# Editing an antibody against an Hpt domain

The target was the Hpt domain-containing protein of Sunxiuqinia elliptica.

Target sequence: MSNKKNITSYSLKTVRAFAQDDEQSLRLILQSFVSSSQENLQRLKHDLKEGDSDELAELAHKMLAMFRQLEADEIVQLLKQLEEKNTPFEQREARAQQVIPLIEQLLQEIKTSYQLH

Starting antibody Fv, with heavy (HC) and light (LC) chains each numbered sequentially: VH: EVQLQESGPSLVKPSQTLSLTCSVTGDSVTSNVWSWIRKFPGNKLEYMGYINYRGITFYHPSLKSRISITRDTSKNQYYLQLNSVTTEDTATYYCARNSGKYWGQGTSVTVSS VL: DIVLTQSPATLSVTPGDSVSLSCRASQSVLIGLHWYQQKSHESPRLLIKYASTLESGIPSRFSGSGSGTDFTLSINSVETEDFGMYFCQQKLDDLRTFGGGTKLEIK

The two are predicted to dock like this:
């Protein structure tokens, strides 16, 4: 019997290449990513509470660019569904409730692994 | 393109009810949050309240006993009623969509005998 | 209630100057702070959302910074069309409080 799903998968390969394998540069890039993502999560939760369909789509689009660089495929697919304004808002809200804990977990894993704030 | 336009009286007598209409084009009043804001003489802005996409309202506590915000989805309009007005309610009234990107032109209302 | 205090009340500058406007909150609003410009006989215009995000169509000479209680709107090289009123607003809670405004005027 195979064991079940991974919680969140991601890769730092692209980010490490951008940092030219310099560990100090990598930490600075990851700190910036963590800080920006925490702010975007605050905004995401606010846009969901408000029911702001256009703001939610704009934010999802912005976040997609960041999480694609981490190859976080599950998060990317959920963010694509948030970006789609033709989908009823209640369905997008459900997808957002799925993605928030995944992002929080991924940020915590990165913060712990690189001793970030 | 989202557009909002306020309409209503420019002069209201004390103790009467101020009634304003916001007509919305380019979006639905059943999606997003729709706000009323007023600007007093002296450039002070007050957030009066909103109606959200689920029809839930919020009212500023100082206005709660006098204010009502409603909507008509068939006309794509939402409304402000402010009861028992005084001269202190003299202001320019704005309707706005919550993101703050789209505002009406504003309508000046004077409360005077 | 959250109170937003803007300073200075009036700022007189020459076109080409760079300026900073302050907004201080009586308690933390996280990044839930937004900046508006209002010129005479116009409706408010959103400049900055969520403390530092430039609204689309706003010139890049505008920028915002801060979080928590202390926020700044910066205008790099003021142009003649920039004169008018500037307001901050918090939207952390439903009160959605505005600051008292800063008037940017020509020296």
């Amino acid at each position: 019997m195979s064991n079940k799903k991974n919680i969140t998968s991601y890769s730092l390969k692209t980010v490490r290449a951008f940092a030219q394998d310099d560990e100090q540069s990598l930490r600075l890039i990851l700190q910036s990513f963590v800080s920006s993502s925490q702010e975007n999560l605050q905004r995401l939760k606010h846009d969901l509470k408000e029911g702001d369909s256009d703001e939610l789509a704009e934010l999802a689009h912005k976040m997609l660019a960041m999480f694609r660089q981490l190859e976080a495929d599950e998060i990317v697919q959920l963010l694509k569904q948030l970006e789609e304004k033709n989908t009823p808002f209640e369905q997008r809200e459900a997808r957002a409730q799925q993605v928030i804990p995944l992002i929080e977990q991924l940020l915590q894993e990165i913060k712990t692994s690189y001793q970030l704030h | 393109e989202v557009q909002l336009q306020e309409s209503g009286p420019s002069l209201v007598k004390p103790s009467q009810t101020l009634s304003l209409t916001c007509s919305v084009t380019g979006d639905s009043v059943t999606s997003n949050v729709w706000s009323w804001i007023r600007k007093f003489p002296g450039n002070k802005l007050e957030y009066m309240g909103y109606i959200n996409y689920r029809g839930i309202t919020f009212y500023h506590p100082s206005l709660k006993s006098r204010i009502s915000i409603t909507r008509d989805t068939s006309k794509n309009q939402y409304y402000l009623q402010l009861n028992s007005v005084t001269t202190e309610d003299t202001a320019t009234y704005y309707c706005a969509r919550n993101s703050g990107k789209y505002w009406g032109q504003g309508t000046s209302v004077t409360v005077s005998s | 209630d959250i109170v937003l205090t803007q300073s200075p009340a009036t700022l007189s500058v020459t076109p080409g100057d760079s300026v900073s406007l302050s907004c201080r909150a009586s308690q933390s609003v996280l990044i839930g702070l937004h900046w508006y410009q209002q010129k005479s006989h116009e409706s408010p215009r959103l400049l900055i959302k969520y403390a530092s995000t430039l609204e689309s169509g706003i010139p890049s000479r505008f920028s915002g910074s801060g979080s928590g209680t202390d926020f700044t709107l910066s205008i790099n090289s003021v142009e003649t069309e920039d004169f008018g009123m500037y307001f901050c607003q918090q939207k952390l809670d439903d009160l959605r409080t505005f600051g008292g405004g800063t008037k940017l005027e020509i020296k």

Structures and binding changes alike were computed, not measured, and reflect how a model judged each variant's interface.

## Mutant 1

This mutant put leucine in place of HC Arg54, glutamine in place of HC Asn98 and glycine in place of LC Leu30. Respectively, the originals salt-bridged target Glu93, hydrogen-bonded to target Glu50 and touched target Gln42.

What the edits did to predicted binding was weaken it. No reliable pose emerged to explain why, and the starting antibody remained the working design.

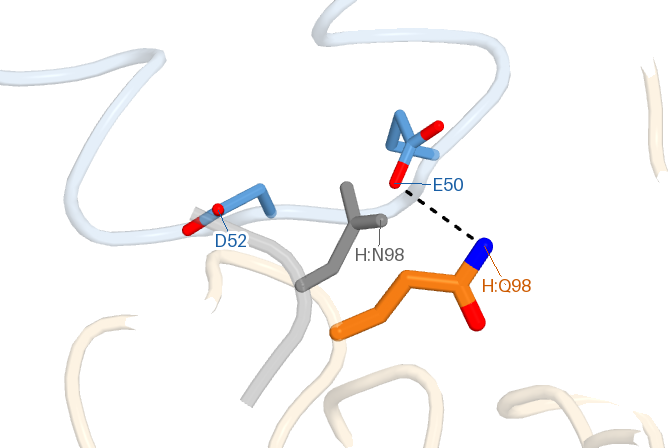
Glutamine (orange) in place of HC Asn98 (gray), with target Glu50 and Asp52 (blue). In every panel, a dashed line is a polar contact in that particular model; the description keeps to bonds found in a majority of the models.

## Mutant 2

Next came glutamine in place of HC Asn32, tyrosine in place of HC Arg97 and leucine in place of LC Tyr50. The asparagine had hydrogen-bonded to target Gly51 and Asp52, the arginine had paired with target Asp54, and LC Tyr50 had contacted target Arg43, His46 and Asp47.

This variant was a weaker predicted binder than the working design. Its placement was uncertain, perhaps because several polar contacts were disturbed together.

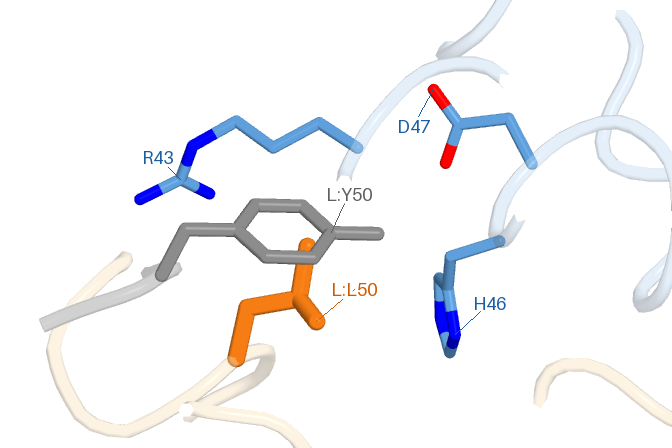
Leucine in place of LC Tyr50, with target Arg43, His46 and Asp47.

## Mutant 3

Glycine in place of HC Arg54 and tyrosine in place of LC Arg96 changed the salt-bridge partners of target Glu93 and Glu50, respectively.

The predicted call was reduced binding. There was no dependable pose, but removing two positive charges plausibly suited this acidic surface poorly.

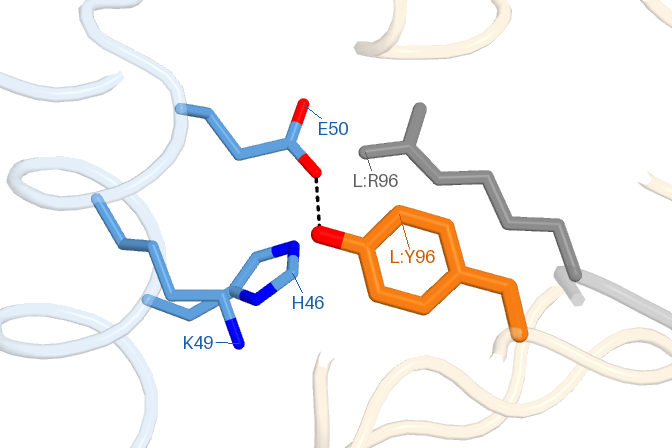
Tyrosine in place of LC Arg96, with target His46, Lys49 and Glu50.

## Mutant 4

Glutamine in place of HC Asn32, beside target Gly51 and Asp52, returned with isoleucine in place of HC Tyr53, which had rested against target Glu50, Gly51 and Phe89.

Modelled target engagement fell relative to the working design. The complex was too uncertain to show why.

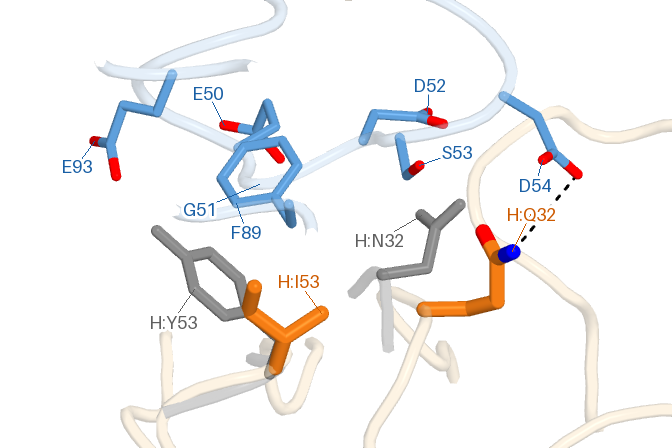
Isoleucine in place of HC Tyr53 and glutamine in place of HC Asn32, with target Glu50 through Asp54, Phe89 and Glu93.

## Mutant 5

Phenylalanine went in place of LC Gly32, a CDR-L1 residue with no consistent target contact.

What this did to predicted binding was strengthen it, and the mutant became the working design. The ring lay against target Gln42, Arg43 and His46, probably covering helix surface that glycine had left bare. HC Asn32 traded a hydrogen bond to target Asp52 for one to the backbone of target Ser53.

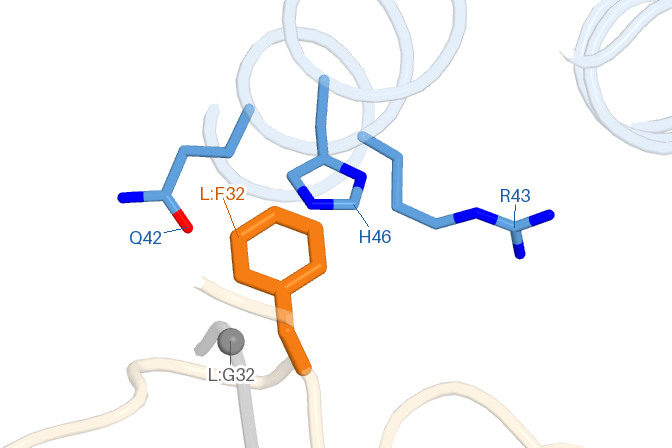
Phenylalanine in place of LC Gly32, with target Gln42, Arg43 and His46.

## Mutant 6

Leucine went in place of HC Val33, which grazed target Glu50 and Gly51. Glutamate went in place of both the new LC Phe32 and LC Arg96, the partner of target Glu50.

The variant was predicted to bind more weakly than the working design. HC Leu33 contacted target Glu50, but LC Glu96 set a negative charge beside it, and LC Glu32 missed target Arg43. Repulsion likely contributed.

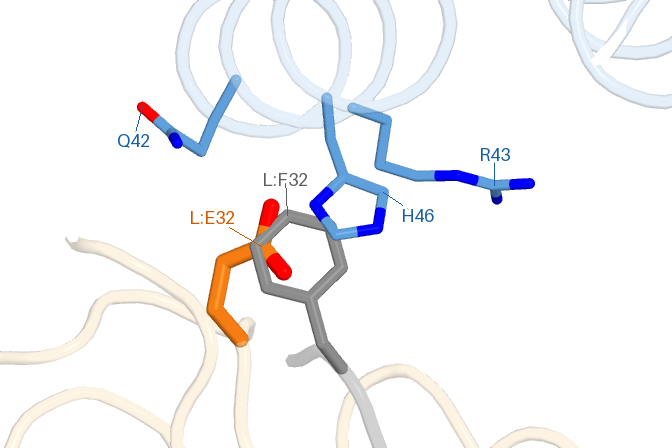
Glutamate in place of LC Phe32, with target Gln42, Arg43 and His46.

## Mutant 7

This mutant had serine in place of HC Asn32, glutamate in place of LC Leu30 and alanine in place of LC Arg96. Respectively, the originals bonded to target Ser53's backbone, brushed target Gln42 and paired with target Glu50.

The prediction was sharply reduced binding, with no trustworthy pose. Losing the salt bridge was one plausible cause.

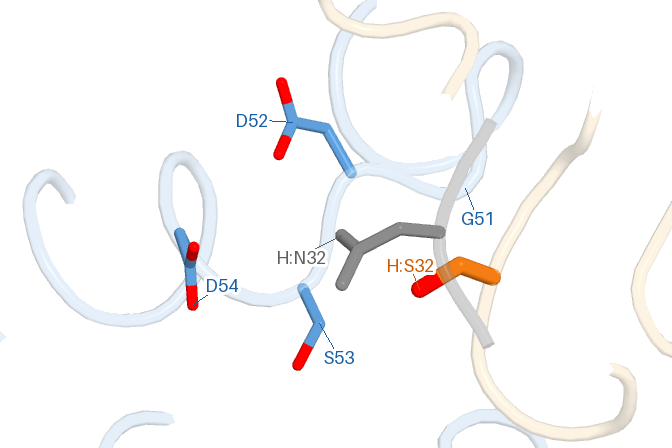
Serine in place of HC Asn32, with target Gly51 through Asp54.

## Mutant 8

Phenylalanine went in place of LC Ile31, which touched target Glu39.

Predicted engagement was comparable to the working design's, and the edit was not kept. The ring reached target Gln42 and Arg43 too, perhaps adding little where LC Phe32 already lay.

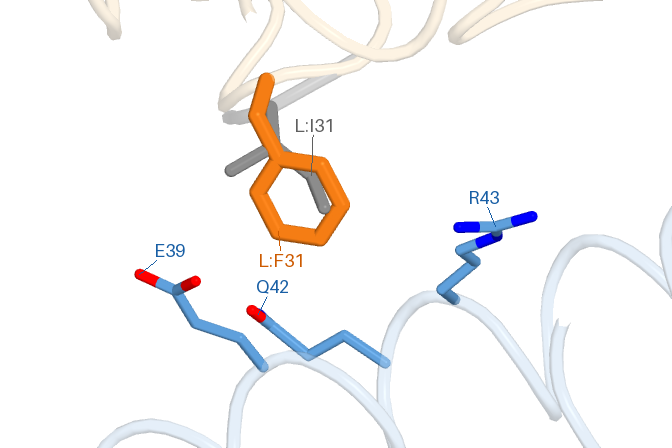
Phenylalanine in place of LC Ile31, with target Glu39, Gln42 and Arg43.

## Mutant 9

In CDR-H2, asparagine went in place of HC Tyr53, which leaned on target Gly51 and Phe89.

The edit left predicted binding as it was. Asparagine hydrogen-bonded to target Gly51's backbone, possibly offsetting the lost aromatic contact.

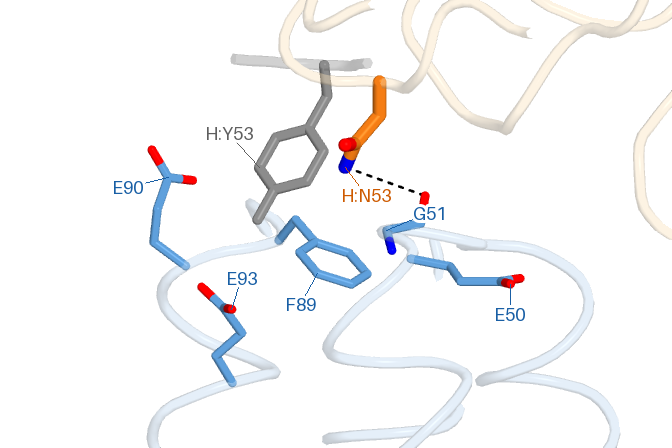
Asparagine in place of HC Tyr53, with target residues including Gly51 and Phe89.

## Mutant 10

Glycine went in place of both HC Arg54, the partner of target Glu93, and LC Phe32, which covered target Gln42, Arg43 and His46.

This variant was a far weaker predicted binder than the working design and could not be placed reliably. Undoing mutant 5 probably hurt, though the arginine's share was not isolated.

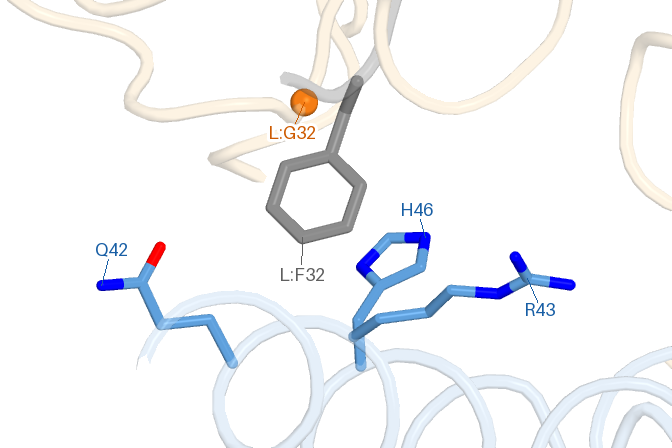
Glycine in place of LC Phe32, with target Gln42, Arg43 and His46.

## Mutant 11

In CDR-H1, histidine went in place of HC Val33, which only skimmed target Glu50 and Gly51.

The predicted call was essentially unchanged binding. Histidine packed against both and hydrogen-bonded to target Glu50's backbone, so the contacts did not explain the flat result.

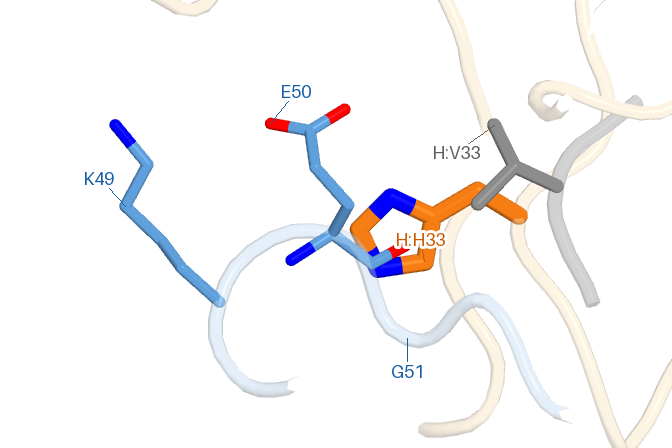
Histidine in place of HC Val33, with target Lys49, Glu50 and Gly51.

## Mutant 12

Asparagine in place of HC Ser99 accompanied leucine in place of LC Tyr50. The serine had grazed target Asp52 and Glu55, while the tyrosine lay against target Arg43 and hydrogen-bonded to target Asp47.

Modelled engagement dropped far below the working design's, leaving no credible pose. Leucine's nonpolar side chain may have suited those charged neighbours poorly, but neither edit was tested alone.

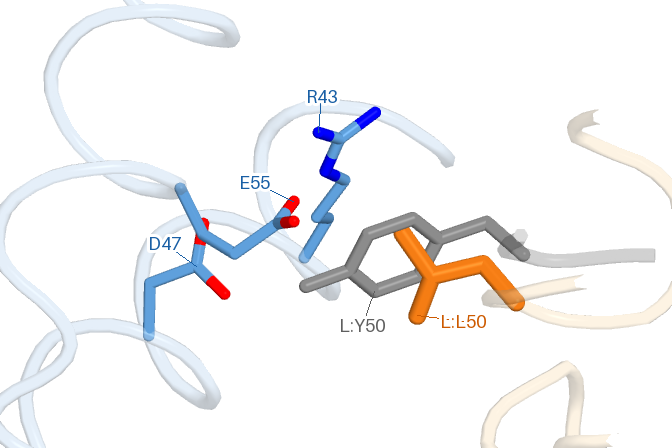
Leucine in place of LC Tyr50, with target Arg43, Asp47 and Glu55.

## Mutant 13

Glutamine went in place of HC Val33, near target Glu50, and glutamate in place of LC Tyr50, the partner of target Arg43 and Asp47.

Together they left predicted binding about where it was. The glutamine made only glancing contact. The glutamate salt-bridged target Arg43 but sat near target Asp47, so attraction and repulsion may have cancelled.

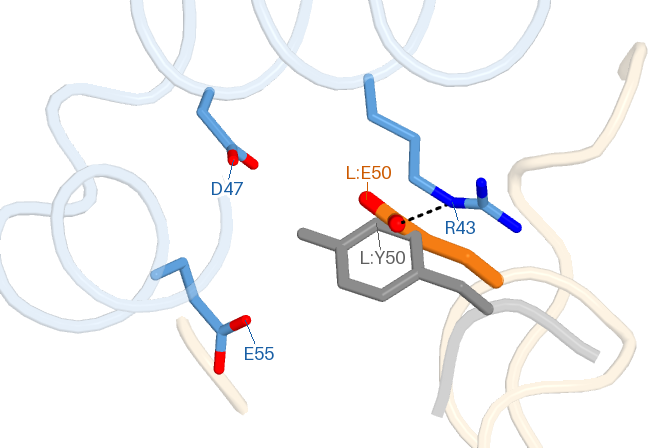
Glutamate in place of LC Tyr50, with target Arg43, Asp47 and Glu55.

## Mutant 14

Phenylalanine went in place of LC Arg96, the CDR-L3 residue salt-bridged to target Glu50.

The variant was expected to bind far more weakly than the working design. No firm pose emerged, but this lone edit suggested that target Glu50 needed a positive partner.

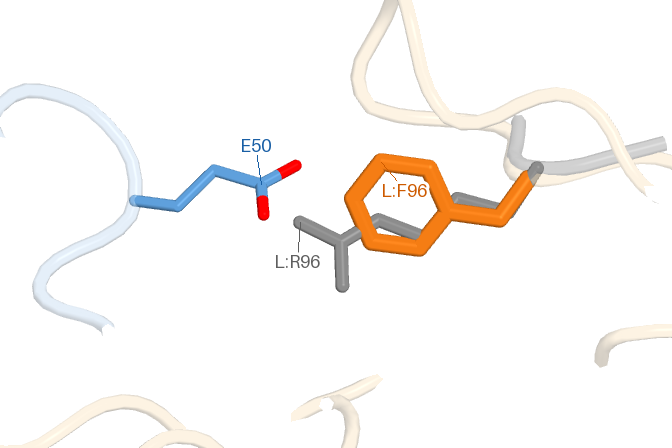
Phenylalanine in place of LC Arg96, overlaid on the working design's pose, with target Glu50.

## Mutant 15

Arginine in place of HC Val33 came with tyrosine in place of LC Arg96. The valine had scarcely reached target Glu50, while the old arginine paired with it.

The prediction was enhanced binding, and both edits entered the working design. HC Arg33 salt-bridged target Glu50 and hydrogen-bonded to the backbone there and at target Lys49. LC Tyr96 hydrogen-bonded to target Glu50, LC Lys91 paired with it too, and LC Asp93 paired with target Lys49. The heavy chain had apparently taken over supplying the arginine, compensation that mutant 3 lacked.

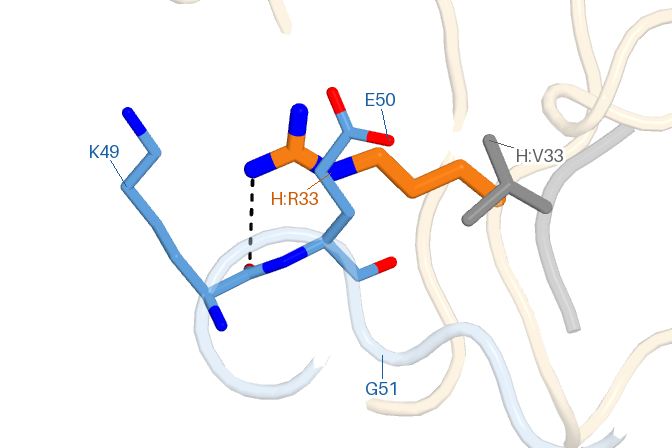
Arginine in place of HC Val33, with target Lys49, Glu50 and Gly51.

## Mutant 16

In CDR-L2, histidine went in place of LC Tyr50, which still contacted target Arg43 and Asp47.

Computed engagement was comparable to the working design's, so tyrosine stayed. Histidine kept the packing against target Arg43 without the hydrogen bond to target Asp47, suggesting that bond was dispensable.

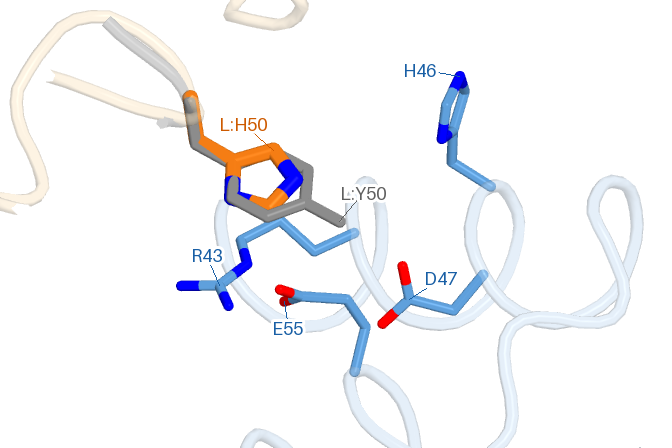
Histidine in place of LC Tyr50, with target Arg43, His46, Asp47 and Glu55.

## Mutant 17

Valine then went in place of LC Tyr50, facing the same target Arg43 and Asp47.

What this did to predicted binding was weaken it greatly. The pose was unresolved, but short, nonpolar valine probably could neither cover the arginine like a ring nor pair with it like glutamate.

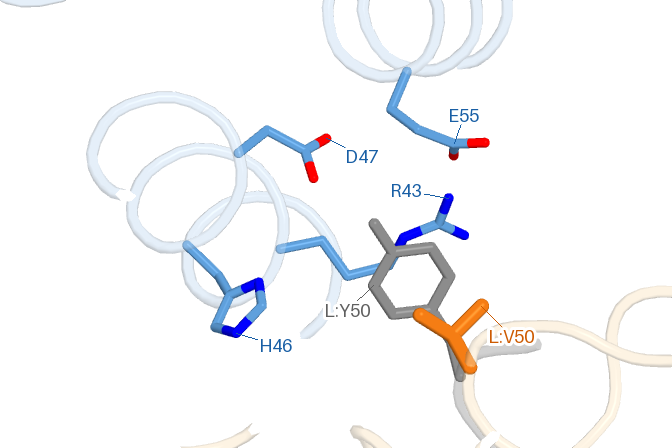
Valine in place of LC Tyr50, with target Arg43, His46, Asp47 and Glu55.

## Mutant 18

This mutant put glycine in place of HC Asn32, aspartate in place of HC Ser99 and phenylalanine in place of LC Ile31. The asparagine had hydrogen-bonded to the target backbone at Gly51 and Ser53, the serine had brushed target Asp52 and Glu55, and the isoleucine had grazed target Glu39.

The variant was a stronger predicted binder than the working design and replaced it. LC Phe31 covered target Glu39, Gln42 and Arg43, while HC Gly32 hardly met the target. HC Asp99 touched target Asp52 despite nearby target Asp54 and Glu55. HC Asn98 gained a hydrogen bond to target Asp52, and HC Lys101 a salt bridge to target Glu55. These gains may have outweighed the repulsion, but no single edit could be credited.

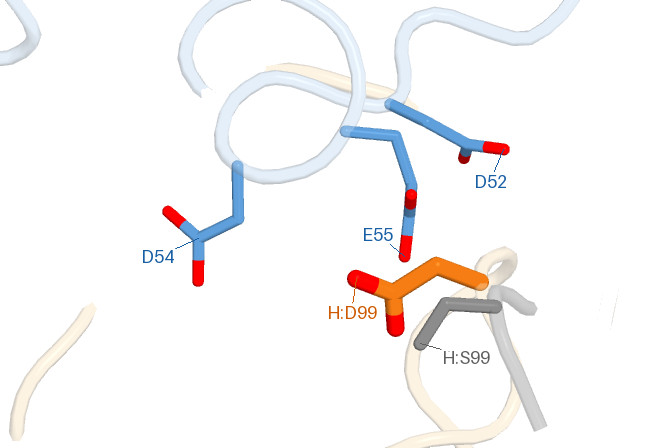
Aspartate in place of HC Ser99, with target Asp52, Asp54 and Glu55.

## What this target wanted

Mutant 18, which also carried the edits of mutants 5 and 15, was the best overall, with a confidently modelled interface and far better predicted binding than the start.

Final sequence: VH: EVQLQESGPSLVKPSQTLSLTCSVTGDSVTSGRWSWIRKFPGNKLEYMGYINYRGITFYHPSLKSRISITRDTSKNQYYLQLNSVTTEDTATYYCARNDGKYWGQGTSVTVSS VL: DIVLTQSPATLSVTPGDSVSLSCRASQSVLFFLHWYQQKSHESPRLLIKYASTLESGIPSRFSGSGSGTDFTLSINSVETEDFGMYFCQQKLDDLYTFGGGTKLEIK

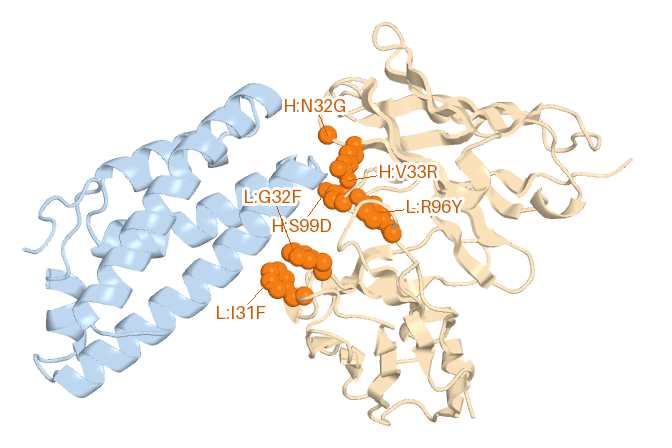
The final complex, with the target pale blue, the binder pale orange and side chains changed from the start as orange spheres.

The predictions favored positive charge facing the target's acidic residues, especially an arginine for target Glu50, supplied from LC position 96 or from HC position 33 alongside LC Tyr96. In the final model, HC Arg54 also paired with target Glu90 and Glu93, HC Arg97 with target Asp54, and HC Lys101 and LC Lys49 with target Glu55.

Along the target helix from Glu39 to Asp47, they favored rings: phenylalanine at LC position 32, and tyrosine or histidine at LC position 50, where glutamate was also tolerated in a double edit. LC Phe31 added contacts but no clear gain alone.

They argued against leaving target Glu50 without a positive partner, putting an acid at LC position 96, removing the ring at LC position 32, or using valine, and probably leucine, at LC position 50.